# A helical minibinder against an ECF sigma factor

A surface that mixes oily and charged side chains poses a double problem: a binder must cover the hydrocarbon without stranding polar groups away from water. The target here, an RNA polymerase sigma-70 factor of the ECF subfamily from Bacillaceae, offered such a site, with leucines and aromatic rings lying near glutamates and an arginine. All structures and binding effects described are model predictions, and experiments might show otherwise.

Target sequence: MEHEQYEKLFPHLWRFALSIARHEQEANDLVQEAWLRALNNENVWTLAHHQQKAWFFKTMKRLLIDERRKRKRDTPYEPTQHETFFPSFNPFDNMEMMELLGSLPEVQQTIVFQKFWLGFSSEEIGRQLSLPASTVRSKLRTALAKLRKQM

Starting binder sequence: SPLIPEELYIRLKFAMALLSMFAKAKGKSKKKTYQTIIASLNYIIKHAASERIKKILEELLKELEDIMDKDDKDYDKNEIFKKYKNKIYS

A model of the two together, with the target as the first chain:
Amino acid sequence: MEHEQYEKLFPHLWRFALSIARHEQEANDLVQEAWLRALNNENVWTLAHHQQKAWFFKTMKRLLIDERRKRKRDTPYEPTQHETFFPSFNPFDNMEMMELLGSLPEVQQTIVFQKFWLGFSSEEIGRQLSLPASTVRSKLRTALAKLRKQM
Amino acid sequence: SPLIPEELYIRLKFAMALLSMFAKAKGKSKKKTYQTIIASLNYIIKHAASERIKKILEELLKELEDIMDKDDKDYDKNEIFKKYKNKIYS
């Protein structure tokens, strides 16, 4: 039962984990830990499919944020500008993704990926990127206009 | 409700990115990538307005299903990627 539901969810969880992790092993760790937490939360499996996805995405975001907070307490004070942002779309060595997103600013790449691949609302993306939802919608509109020219 | 043209374009590019990754995937990664491709293609097939695109993606699903039963040395995953990229964008 939970195993069968996990197989249906896994492609979505994997894509999301890759979008916030720095590398494949971190993405693997997020998915595995979120799965372990789902085993201890039987209510997840009573949710509708899209609500199950949302639960897992929120869980993985929380796990990553908590890990990053622990690292900040334990490391010297030399933050990079990228550490103040939730990790954006991680580059694959992948021509198709570069063809699609390569002309977009990094924030727009993340918005397009989270909106259309992962199905997040502009409000949810805004919370992740620390941007107002209206700004997310405006950046999305600009990104779509650019992509329309590539069509 | 049907996908708008921009969303269809984005989702087709994501599907082709996954197919490209599948061409490089081995073992456990092959199965994970396959599962992701299936979900992506089925979503597009369900929601696309273009019957041409639906047919091409249904052919791709069938071909991917067939090769999951084969040894990696019995087929060329790169040729599948090139074939379907050309069919979609020609």

The 90-residue binder initially met the target mainly through its first helix, with some help from the fourth. Each heading below names changes to the binder, made on the current lead, the best design up to that point.

## Histidine in place of Phe14

The binder's Phe14 lay among the target's Met97, Leu100, Phe113, Phe116 and Trp117. With histidine, predicted binding was far weaker, and the starting design remained the lead. No reliable pose emerged; a smaller, polar ring probably suited this oily cluster poorly.

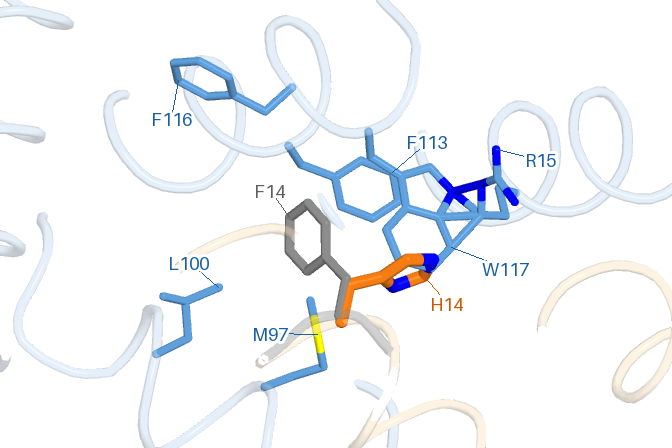
Histidine (orange) in place of Phe14 (gray), overlaid on the earlier pose, with target residues in blue, including Leu100, Phe116 and Trp117. Dashes in these pictures mark polar contacts in a single prediction; the text follows the consensus of the predictions, so the two can differ.

## Isoleucine in place of Arg11, leucine in place of Ser20, arginine in place of Lys85

On the binder, Arg11 hydrogen-bonded to the backbone of target Phe116, Ser20 grazed target Asn94, and Lys85 formed a salt bridge with target Glu96. The variant underperformed badly in silico and was dropped. Its placement was uncertain. Isoleucine cannot make arginine's hydrogen bond, but any of the changes could have been responsible.

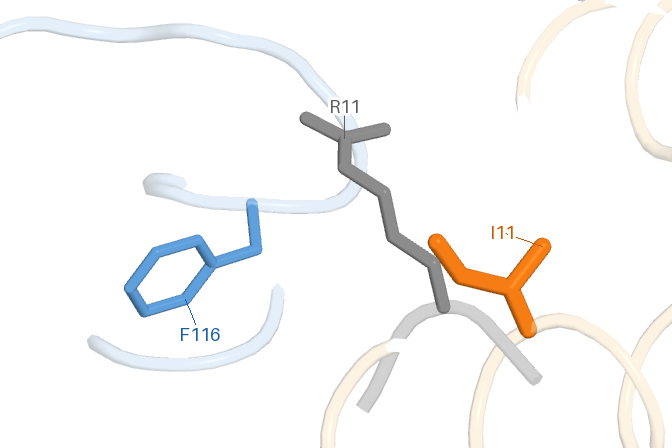
Isoleucine in place of Arg11, overlaid on the earlier pose beside target Phe116.

## Alanine in place of Met16, phenylalanine in place of Lys32

The binder's Met16 rested against target Glu96, while its Lys32 had no lasting partner. This was a much poorer predicted binder and was set aside. Without a dependable pose, the cost of shortening one side chain could not be separated from that of making the other aromatic.

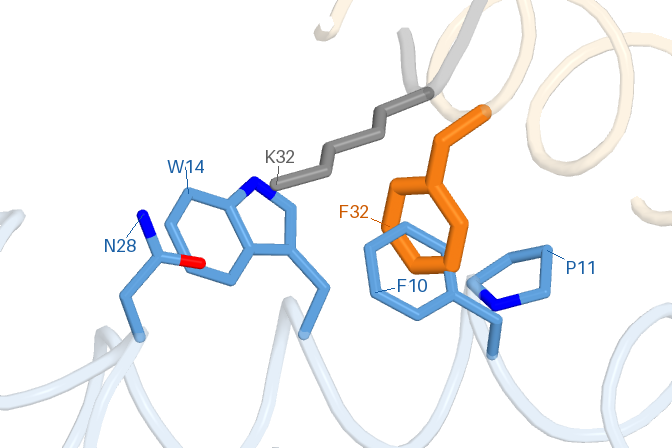
Phenylalanine in place of Lys32, overlaid on the earlier pose near target Phe10, Trp14 and Asn28.

## Valine in place of Ile10, alanine in place of Lys30

The binder's Ile10 touched the target's Leu100, Val112, Phe116 and Leu147; Lys30, in the second helix, made no consistent contact. Predicted binding was far stronger, and this variant became the current lead. Valine retained Leu100 and Phe116, and alanine stayed uninvolved. However, binder Ser29 now reached target Trp14 and Glu24, and binder Lys32 also met Trp14. The gain may have come from this second patch, though neither change was tested alone.

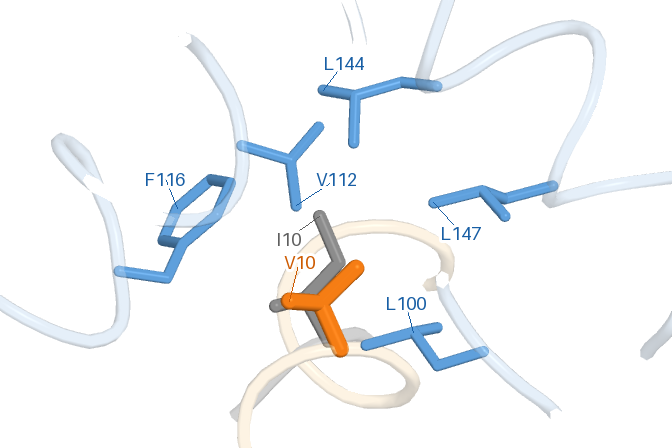
Valine in place of Ile10, with target Leu100, Val112, Phe116 and Leu147.

## Glutamate in place of Lys32

In the current lead, Lys32 lay against the target's Phe10 and Trp14 and hydrogen-bonded to its Asn28. The variant was predicted to bind much worse and was not kept. It could not be placed with confidence. A carboxylate was plausibly unwelcome beside electron-rich aromatic faces.

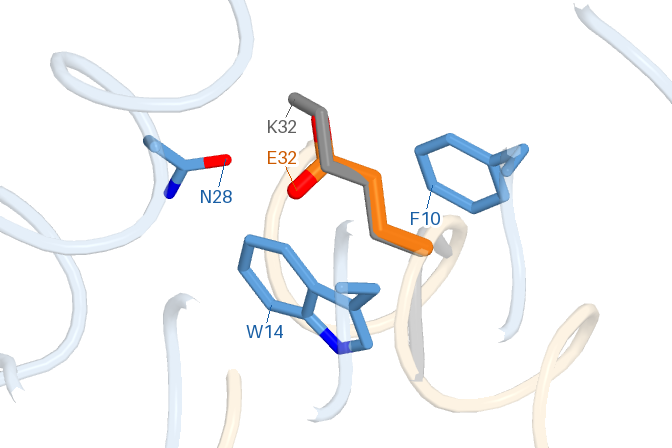
Glutamate in place of Lys32, overlaid on the earlier pose with target Phe10, Trp14 and Asn28.

## Lysine in place of Tyr9, tyrosine in place of Val10

The binder's Tyr9 contacted target Leu100, Gln150 and Met151, and its Val10 met target Leu100 and Phe116. The pair underperformed by a wide margin in silico, leaving the lead unchanged. No clear pose was found; losing one ring, crowding in another, or both may have spoiled the fit.

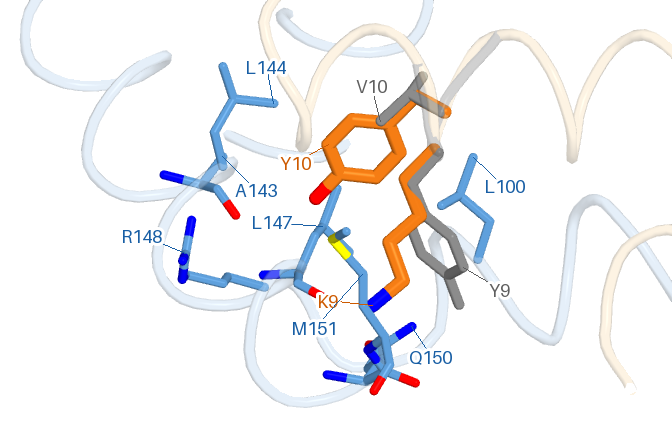
Lysine in place of Tyr9 and tyrosine in place of Val10, overlaid on the earlier pose near target Leu100, Leu147 and Met151.

## Leucine in place of Pro5, isoleucine in place of Glu6, leucine in place of Phe14

Binder Pro5 brushed target Met151. Binder Glu6 touched target Leu144 and Met151 and paired with Arg148, while binder Phe14 occupied the oily cluster. Predicted binding fell sharply, and the variant was discarded. Its pose was unresolved, but it had given up both a salt bridge and an aromatic ring, either a plausible cause.

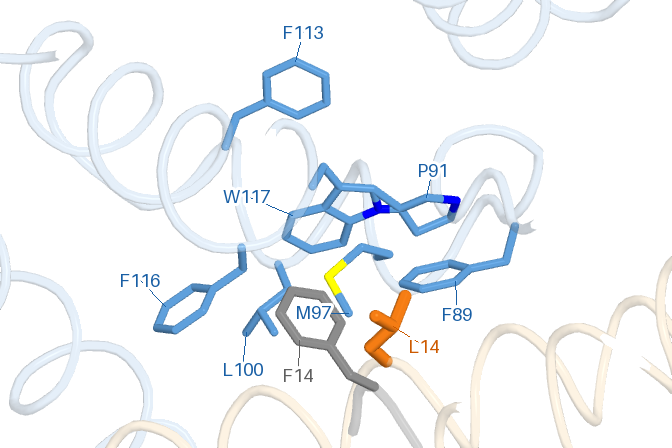
Leucine in place of Phe14, with target Met97, Leu100, Phe116 and Trp117.

## Arginine in place of Tyr9, tryptophan in place of Leu18, arginine in place of Lys24

Binder Tyr9 covered target Leu100, Gln150 and Met151, binder Leu18 leaned on target Trp117, and binder Lys24 only skimmed target Glu24. The result, a far poorer predicted binder, was not retained. No trustworthy arrangement was available to show whether the new charge at position 9 or the added bulk elsewhere mattered more.

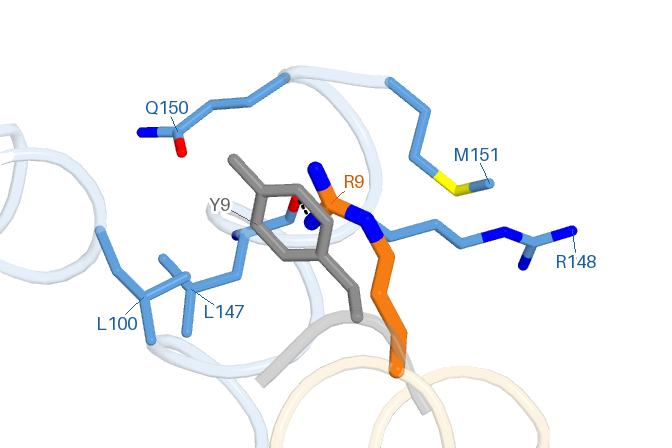
Arginine in place of Tyr9, with target Leu100, Gln150 and Met151.

## Valine in place of Tyr9

Here the binder's Tyr9, against target Leu100, Gln150 and Met151, changed alone. Predicted binding was much weaker, so tyrosine stayed. Valine touched target Arg148 and Met151 but missed Leu100 and Gln150. Farther away, hydrogen bonds from binder Ser20 to target Asn94 and binder Lys32 to target Asn28 disappeared. Tyrosine's reach apparently helped seat the whole binder.

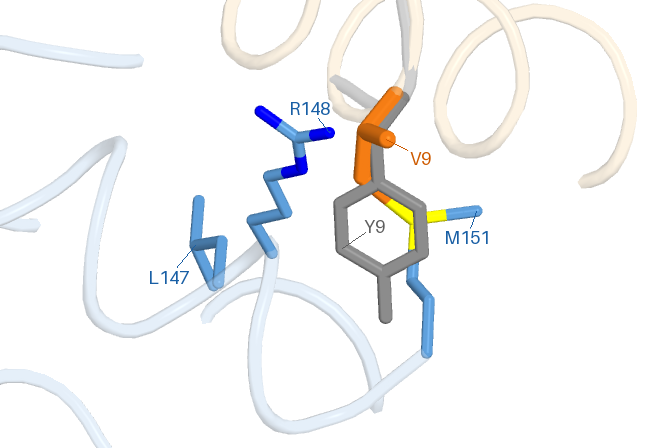
Valine in place of Tyr9, with the old binder overlaid on the new pose near target Leu147, Arg148 and Met151.

## Tyrosine in place of Glu7

The binder's Glu7 lay against target Phe116. The variant was predicted to bind far worse and went no further. Tyrosine kept that contact and added target Leu144, but the binder shifted, meeting target Pro87 and Phe89 while its Ser29 lost target Trp14 and Glu24 and its Lys32 lost target Phe10. The local gain seemed to cost the second helix its position.

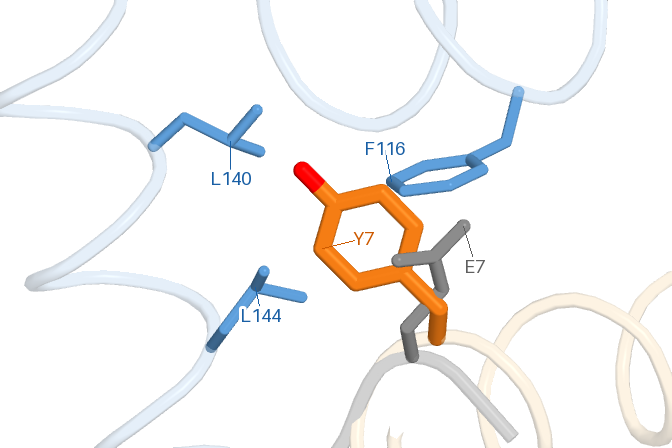
Tyrosine in place of Glu7, with target Phe116, Leu140 and Leu144.

## Lysine in place of Glu6, valine in place of Gln35

Binder Glu6 formed its salt bridge with target Arg148, and binder Gln35 touched target Phe10. In silico, this variant underperformed heavily, and the current lead stood. The pose was indeterminate. Repulsion between lysine and Arg148 was a likely contributor, although valine's part was unknown.

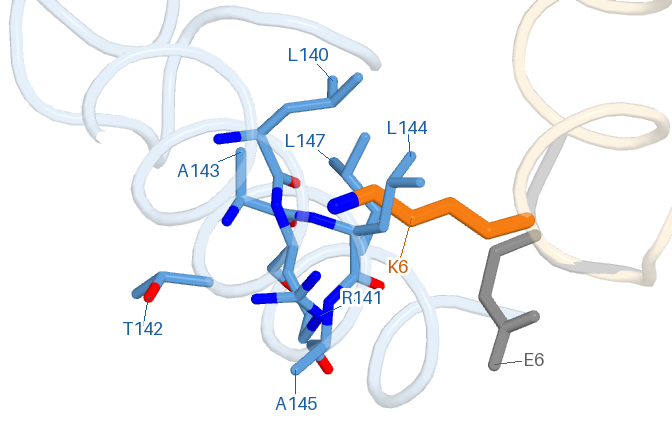
Lysine in place of Glu6, overlaid on the earlier pose near target Arg141, Leu144 and Leu147.

## Asparagine in place of Lys32

The binder's Lys32 still contacted target Phe10, Trp14 and Asn28. This variant was a better predicted binder and became the current lead. Asparagine preserved both aromatic contacts and the hydrogen bond to Asn28, which binder Lys28 now touched too. Positive charge was evidently dispensable; a short, neutral amide may have done the same work with less flexibility to lose.

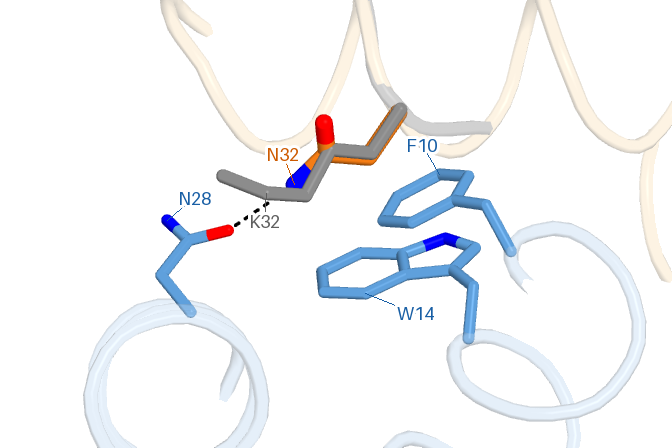
Asparagine in place of Lys32, with target Phe10, Trp14 and Asn28.

## Lysine in place of Arg11

Binder Arg11 now rested on target Phe116. Predicted binding was far weaker with lysine, so arginine was retained. No convincing pose emerged. Since the charge was conserved, arginine's flat guanidinium group, which can stack on rings and donate hydrogen bonds, probably mattered.

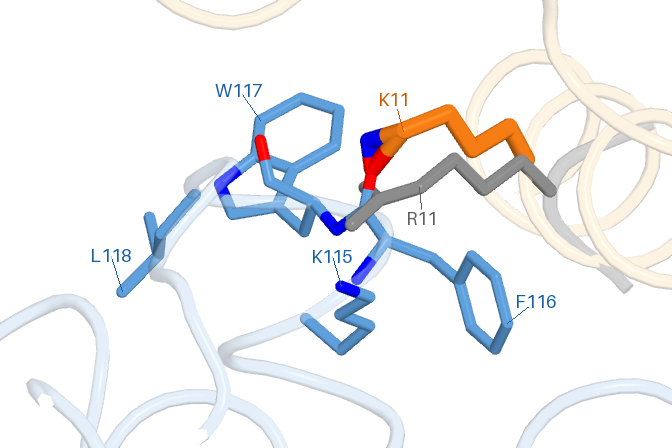
Lysine in place of Arg11, with target Lys115, Phe116 and Trp117.

## Glutamine in place of Glu6, phenylalanine in place of Tyr9, glycine in place of Ser29

Binder Glu6 met target Leu144 and Arg148, binder Tyr9 met target Leu100, Gln150 and Met151, and binder Ser29 met target Trp14 and Glu24. The combination was predicted to bind much worse and was abandoned. With no settled pose, the lost charge, the missing tyrosine hydroxyl and glycine's tendency to loosen helices all remained possible causes.

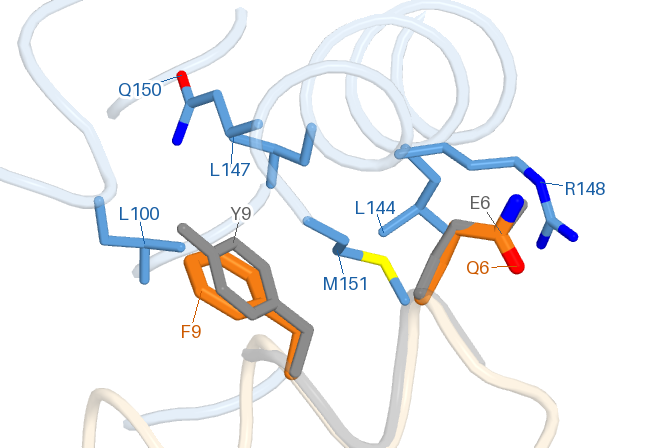
Glutamine in place of Glu6 and phenylalanine in place of Tyr9, overlaid on the earlier pose near target Leu100, Arg148 and Met151.

## Isoleucine in place of Ser29, isoleucine in place of Gln35, lysine in place of Tyr75

Binder Ser29 touched target Trp14 and Glu24, binder Gln35 only glanced off target Phe10, and Tyr75, in a binder loop, had no regular partner. The variant outperformed the current lead in silico and replaced it. Binder Ile29 added target Gln25, binder Ile35 settled against Phe10, and the lysine stayed uninvolved. Binder Phe14 also reached target Phe113, and the backbone of binder Ala17 hydrogen-bonded to target Asn94. Better coverage of the aromatic patch was a reasonable explanation, though no single change could be credited.

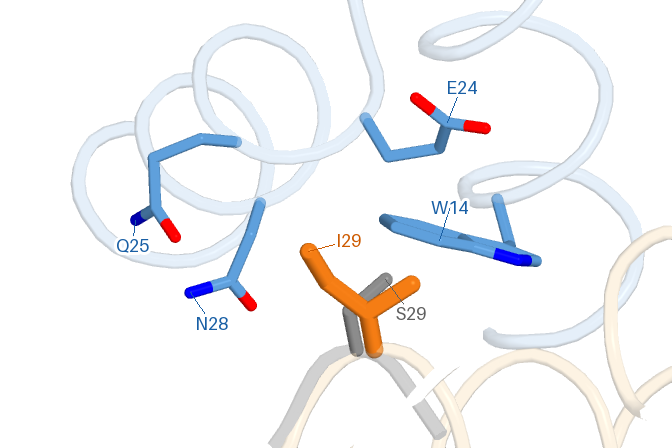
Isoleucine in place of Ser29, with target Trp14, Glu24, Gln25 and Asn28.

## Tryptophan in place of Leu18, tyrosine in place of Phe81

The binder's Leu18 contacted target Trp117, and its Phe81 lightly touched target Glu96. Predicted binding was much weaker, and neither change was kept. Tryptophan additionally reached the target's Trp14, Arg15 and Leu18, and the new tyrosine hydrogen-bonded to Glu96. Yet binder Val10 lost target Val112, and binder Ala17 and Ser20 lost their hydrogen bonds to target Asn94. The added bulk may have unseated the first helix.

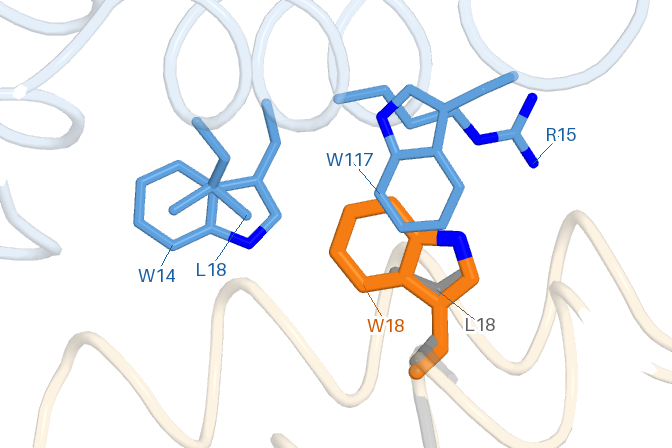
Tryptophan in place of binder Leu18, with target Trp14, Arg15, Leu18 and Trp117.

## What the target favored

The best design carried Val10, Ile29, Ala30, Asn32, Ile35 and Lys75. It was a far better predicted binder than the start, with a confidently modelled interface.

Final binder sequence: SPLIPEELYVRLKFAMALLSMFAKAKGKIAKNTYITIIASLNYIIKHAASERIKKILEELLKELEDIMDKDDKDKDKNEIFKKYKNKIYS

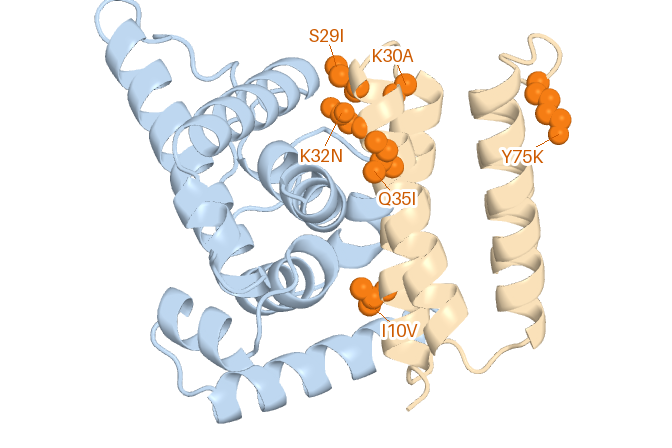
The final complex, with the target pale blue, the binder pale orange and side chains that differ from the start as orange spheres.

The predictions favored a binder spanning two patches. On the first helix, they favored phenylalanine at position 14 in the target's oily cluster, tyrosine at 9 over target Leu100 and Met151, and arginine at 11 against target Phe116, with compact aliphatic residues at 10 and 18. Around these, the binder's Glu6 paired with target Arg148, its Lys13 with target Glu96 and Glu99, and its Lys85 with Glu96.

On the second helix, the predictions favored a neutral amide at 32 and, less certainly, isoleucines at 29 and 35, beside the target's Phe10 and Trp14. They argued against negative charge at binder position 32, histidine at 14, valine at 9, lysine at 11 and tyrosine at 7, and, from combined changes only, against losing the acid at 6 or placing tryptophan at 18. Extra contacts did not pay when they came at the expense of those already seating the two helices.